The starting design was a nanobody (VHH) set against the helices and connecting loops of its target, a tetratricopeptide repeat protein from Piscirickettsiaceae. All structures and binding outcomes here were computed, and none was measured in the laboratory.

Target sequence: METPTNAISQSVSQQAQAAFVAGDHAEALSLLKQAIETDPNHPTWGLDLARMTFQTGRLAKAKAILASLPKSQRTTHEAKTLSTLFQFSEIIADAPEMNNLKDTLQQNPNHLESLYQLAAYWMLHHQIEKAMDCLLQSIRFDKTDRGGRAQQLLLAIFTLLQDDHPQQINAYRRQLQGILF

Starting nanobody, numbered sequentially like the target: QVQLVESVGGLVQPGDSLRLSCAASGPTHNITLMAWFRQVPGKEREFVSHINSDGGTNYADSVEGRFTISRDSAKRTVYLQMNTLAPEDTAAYYCAAQFFLSLFPSRLEEYASWGQGTLVTVSS

The binder's CDR3 loop made most of the contacts. Its Phe100 lay against target Gln17, Phe20, Arg51, Met52 and Gln55, its Leu101, Leu103 and Phe104 covered a largely hydrophobic helical surface, and its Arg107 formed a salt bridge with target Asp164. Residues from all three CDRs gathered around target His126.

The first mutant was Leu33→Thr/Ser102→Asn. Leu33 in CDR1 had rested on target His126, which Ser102 in CDR3 only grazed. Predicted affinity decreased sharply, and the binder could not be placed reliably. A shorter, more polar threonine may have covered the histidine poorly, though either change could have been responsible.

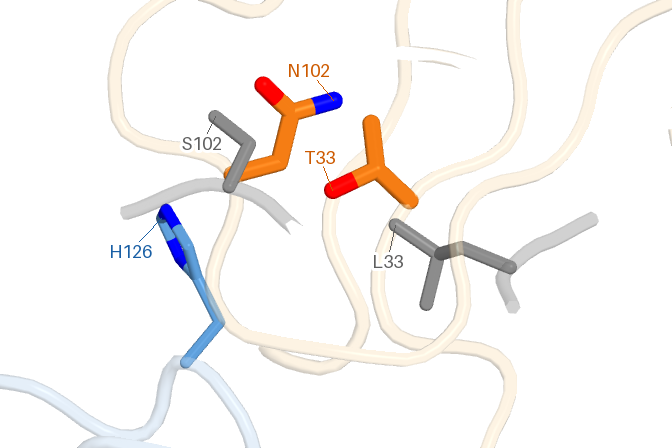
Ser102→Asn and Leu33→Thr beside target His126, with old side chains gray, new ones orange and target residues blue. Here and below, any dashes link polar atoms that lie close in one sampled model; the text goes by what most predictions agree on, which may be fewer bonds.

In Asn30→Leu/Asn52→Gly/Phe99→Arg/Leu101→Arg, the asparagines had made only glancing contacts. Phe99 had touched target Val21, and Leu101 target Phe54 and Leu85. By the model, this mutant was far less likely to bind than the start, and its position was uncertain. Placing charged arginines against hydrophobic side chains was a plausible cause.

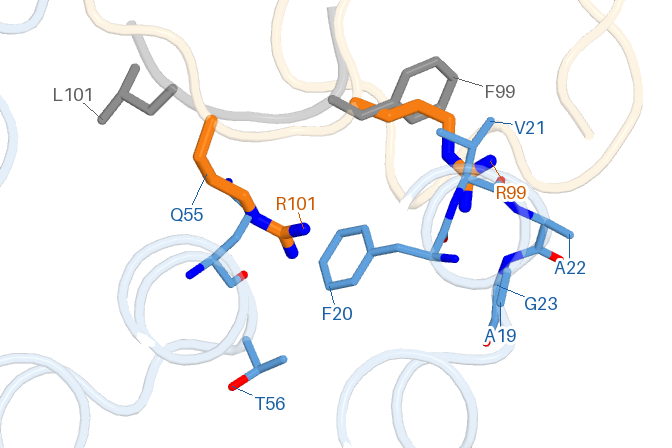
Leu101→Arg and Phe99→Arg, overlaid on the earlier pose near target Phe20, Val21 and Gln55.

Asp54→Leu/Asn58→Gln altered CDR2, where Asp54 had brushed target His125 and Asn58 had hydrogen-bonded to the backbone of target His126. The modelled interaction got weaker. Leu54 settled against His125, but the longer Gln58 lost the hydrogen bond, which perhaps outweighed the added packing.

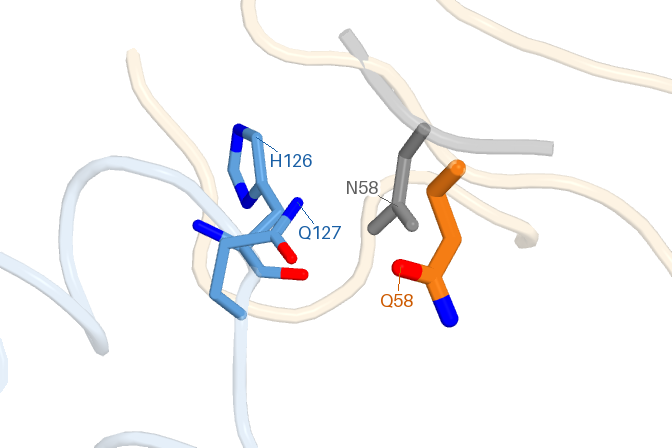
Asn58→Gln beside target His126 and Gln127.

Next came Gly56→Ile/Leu101→Trp. Gly56 in CDR2 had made no lasting contact, while Leu101 had lain on target Phe54 and Leu85, its backbone bonded to target Gln55. Predicted affinity increased, and this became the current lead. Ile56 reached target His125, and Trp101 packed against target Leu85 and His126, hydrogen-bonding to His126 and the Leu124 backbone. An indole offers both a broad face and a hydrogen-bond donor, which probably suited this partly polar site, although either change could have supplied the gain.

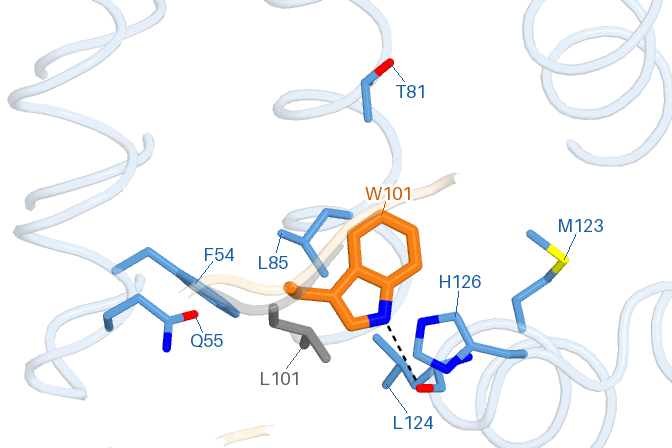
Leu101→Trp among target Phe54, Gln55, Leu85, Leu124 and His126.

Asn30→His/Ser102→Asn replaced two hydrogen-bonding residues. In the current lead, Asn30 bonded to target His25 and touched target Phe20, while the Ser102 backbone bonded to target His126. The pair was expected to reduce affinity greatly, and no dependable complex emerged. Both mutants carrying Asn102 had now fared badly, suggesting limited room there without proving it.

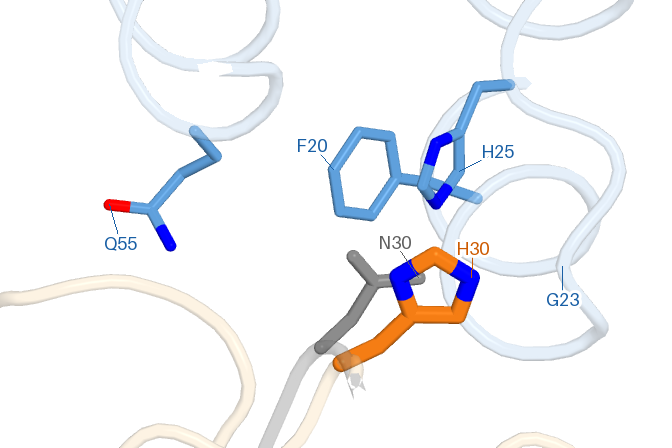
Asn30→His, overlaid on the earlier pose near target Phe20, Gly23 and His25.

Phe100→Glu/Trp101→Tyr changed the ring lying among target Phe20, Arg51 and Met52, and the indole spanning target Leu85 and His126. The modelled interaction became much weaker, with no clear binding mode. Glutamate probably could not replace aromatic packing, even near an arginine, and tyrosine may have missed the indole's hydrogen bonds.

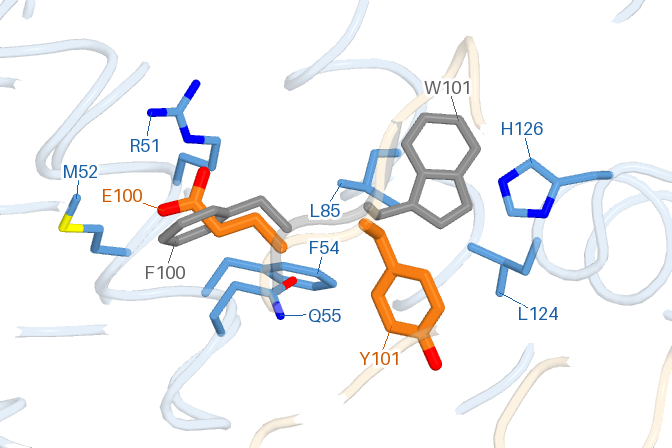
Trp101→Tyr and Phe100→Glu, overlaid on the earlier pose near target Arg51, Met52, Leu85 and His126.

Before Phe99→Tyr/Leu103→Trp, Phe99 had touched target Val21, and Leu103 had come to rest on target Leu160 and Leu161. The model rated this mutant more likely to bind, making it the current lead. Tyr99 kept the same contacts, whereas Trp103 spread across target Thr81, Thr84, Leu85, Phe88, Met123 and Leu160 and hydrogen-bonded to the Thr81 backbone. Fuller coverage of these helices was the likelier explanation, though it was not isolated.

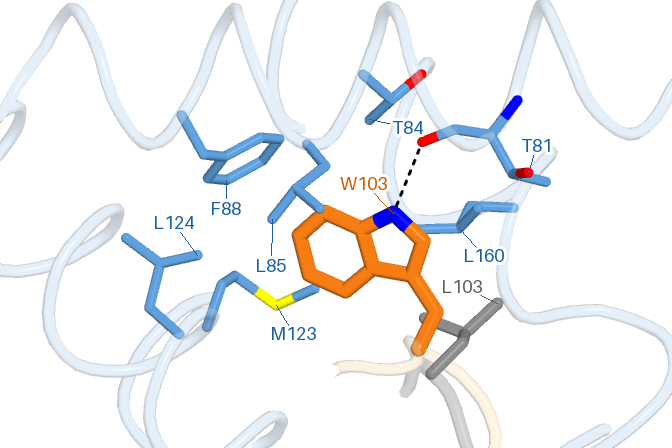
Leu103→Trp among target Thr81, Leu85, Phe88, Met123 and Leu160.

Asn30→Thr/Phe100→Val exchanged the hydrogen-bond partner of target His25 and the ring against target Phe20 and Met52. Predicted affinity fell steeply, leaving the arrangement unresolved. The short, branched valine presumably could not span the surface that phenylalanine had covered, and Thr30 may have added to the loss.

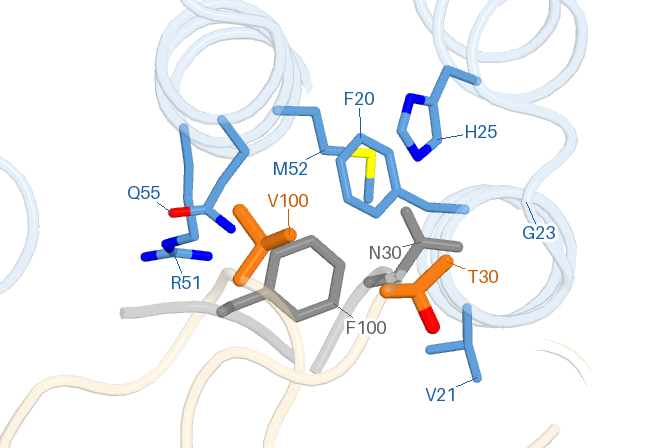
Phe100→Val and Asn30→Thr, overlaid on the earlier pose near target Phe20, His25 and Met52.

In Asn30→Ser/Thr32→Leu/Asp54→Glu/Gln98→Leu, Asn30 had bonded to target His25, Thr32 had skimmed target Gln55, Asp54 had leaned on target His125, and Gln98 had lacked a consistent partner. The modelled interaction got stronger, and all four changes entered the current lead. Ser30 preserved the hydrogen bond, while the other three touched the target only lightly. Elsewhere, binder Leu33, Ile56 and Trp101 gained packing on target His126, Met98 and Thr81, respectively, but other contacts disappeared, so the cause remained unclear.

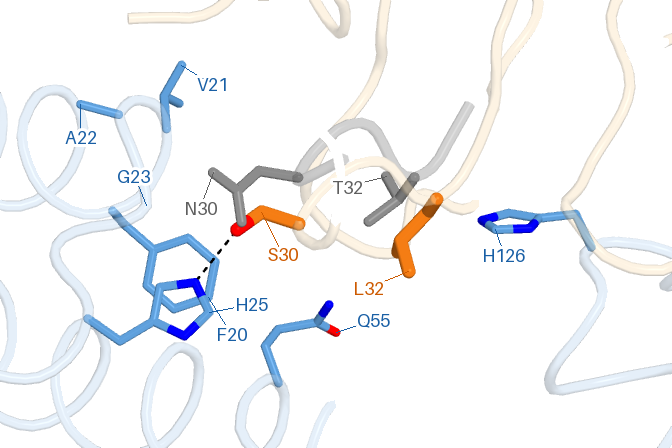
Asn30→Ser and Thr32→Leu near target His25, Gln55 and His126.

Ser30→Thr/Trp103→Thr replaced the serine bonded to target His25 and the indole now lying among target Thr81, Met123, Ile128, Ile157, Leu160 and Leu161. Predicted affinity decreased. Thr30 lost the hydrogen bond, and Thr103 reached only the two leucines. Either loss could have mattered.

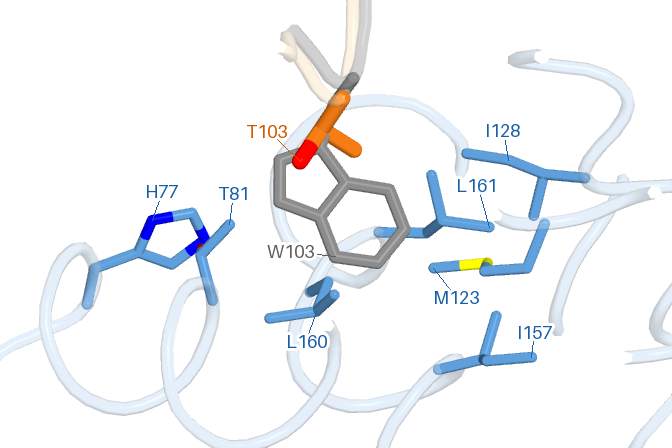
Trp103→Thr among target Thr81, Met123, Ile157, Leu160 and Leu161.

Ser30→Thr/Leu32→Tyr/Asn58→Tyr/Phe100→Ala involved all three CDRs. Ser30 and Asn58 had bonded to target His25 and Gln127, Leu32 had grazed target Gln55 and His126, and Phe100 had covered the patch around target Met52. The model found binding far less likely and offered no trustworthy placement. Losing the ring at position 100 was again a suspect, alongside the replacement of two hydrogen-bonding residues.

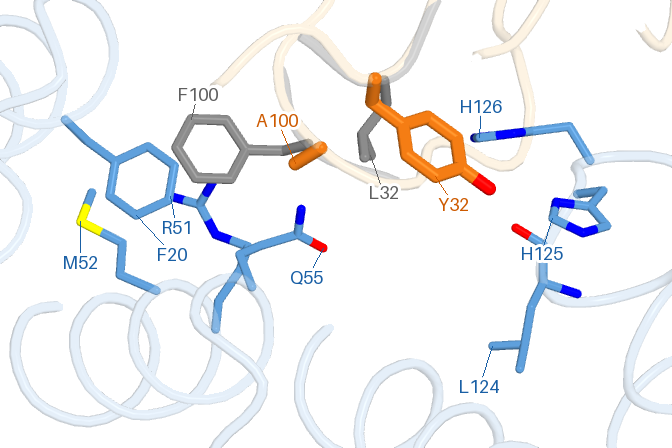
Phe100→Ala and Leu32→Tyr, overlaid on the earlier pose near target Phe20, Met52, Gln55 and His126.

With Leu33→Ser/Glu54→Ser, serines replaced a leucine resting on target His126 and a glutamate just reaching target His125. The modelled interaction weakened markedly. Ser54 kept a similarly faint contact, but Ser33 no longer engaged the target, and binder Trp101 lost its hydrogen bond to the target Met123 backbone. As with threonine earlier, a small polar residue at position 33 seemed a poor partner for His126.

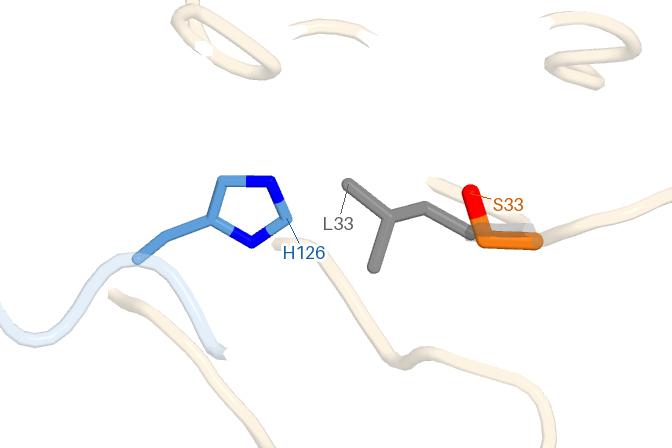
Leu33→Ser beside target His126.

In Trp101→Val/Ala112→Tyr, the tryptophan had contacted target Thr81, Leu85, Met123, Leu124, His126 and Ile128, while Ala112 had skirted target Gln17 and Val21. A large drop in predicted affinity followed, without a settled pose. Valine lacks the indole's reach and hydrogen-bond donor, a likely cost, and Tyr112 might also have crowded the interface edge.

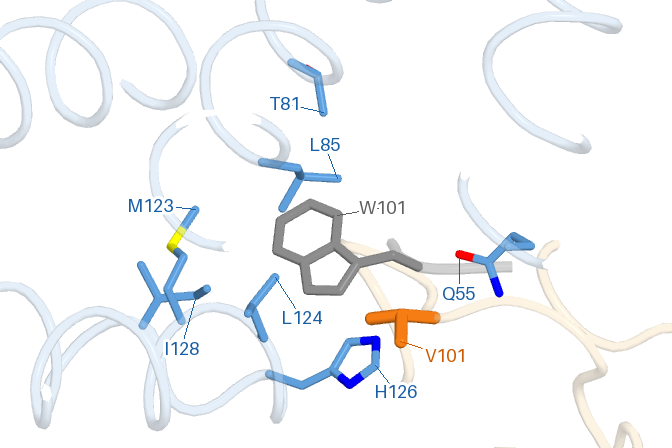
Trp101→Val, overlaid on the earlier pose near target Leu85, Met123, Leu124 and His126.

Asn52→Thr/Tyr99→Leu/Arg107→Thr/Ala112→Phe followed. Asn52 had hydrogen-bonded to target His125, Arg107 had paired with target Asp164, and Tyr99 had lain on target Val21, which Ala112 brushed. These changes were expected to reduce affinity substantially, and the binder's orientation was left in doubt. Threonine cannot form the salt bridge, but that was only one possible cause.

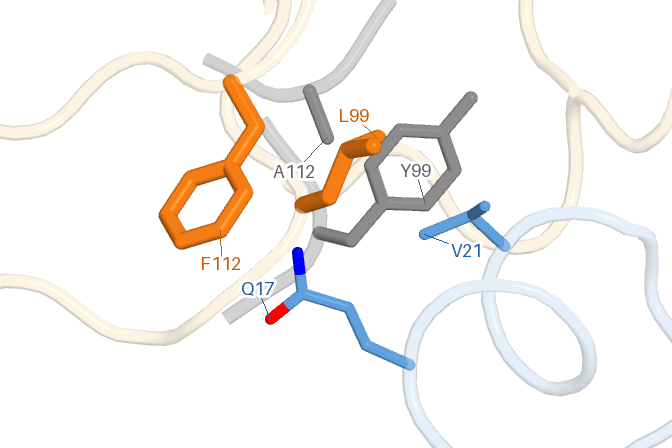
Tyr99→Leu and Ala112→Phe near target Gln17 and Val21.

His29→Tyr/Leu98→His changed two lightly engaged residues, His29 near target Gly23 and His25, and Leu98 near target His126. The mutant was much less likely to bind, by the model, and yielded no reliable structure. Those faint contacts did not explain so large an effect.

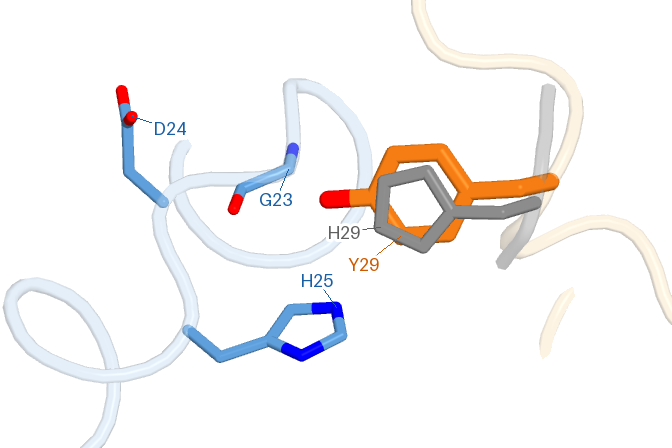
His29→Tyr near target Gly23, Asp24 and His25.

In Leu32→Asn/Asn58→Asp/Phe100→Trp/Phe104→Ser, Leu32 had skimmed target His126 and Asn58 had bonded to target Gln127. Phe100 had occupied its usual patch, and Phe104 had covered target Leu161, Asp164 and His165. The modelled interaction got weaker. Asn32 and Ser104 hydrogen-bonded to target His126 and His165, but the bonds to target Gln127 and His25 were lost. Trp100 left target Gln17, Phe20 and Met52 for Phe54, Leu82 and Leu85. The new contacts apparently did not repay those given up.

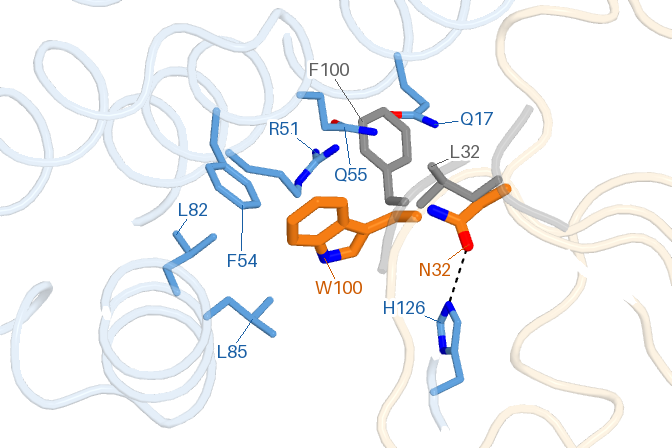
Phe100→Trp and Leu32→Asn near target Arg51, Phe54, Gln55, Leu85 and His126.

The best design overall therefore carried Asn30→Ser/Thr32→Leu/Asp54→Glu/Gly56→Ile/Gln98→Leu/Phe99→Tyr/Leu101→Trp/Leu103→Trp. Its interface was modelled with confidence, and its predicted affinity was far above that of the start.

Final sequence: QVQLVESVGGLVQPGDSLRLSCAASGPTHSILLMAWFRQVPGKEREFVSHINSEGITNYADSVEGRFTISRDSAKRTVYLQMNTLAPEDTAAYYCAALYFWSWFPSRLEEYASWGQGTLVTVSS

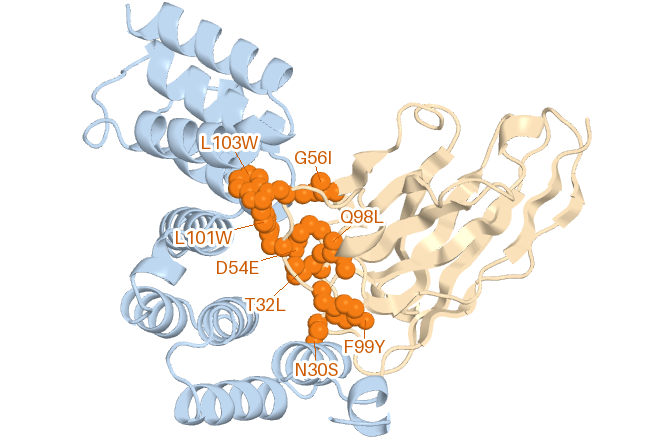
The whole final complex, with the target pale blue, the binder pale orange and side chains that differ from the start as orange spheres.

Against this target, the predictions favored an aromatic CDR3: Phe100 against target Phe20, Arg51 and Met52, Trp101 between target Leu85 and His126, Trp103 on the hydrophobic surface around target Met123 and Leu160, and Phe104 beside target Leu161. Aliphatic Leu33 and Ile56 supported it by covering target His126 and His125. Around this core, the favored design kept hydrogen bonds from binder Ser30, Asn52 and Asn58 to target His25, His125 and Gln127, a small Ser102, and the salt bridge from Arg107 to target Asp164.

Because changes always came in groups, each preference remained an inference. On that footing, the predictions argued against shrinking the rings at binder positions 100, 101 and 103, putting charge at 99 to 101, placing a small polar residue at 33, or giving up the surrounding hydrogen bonds.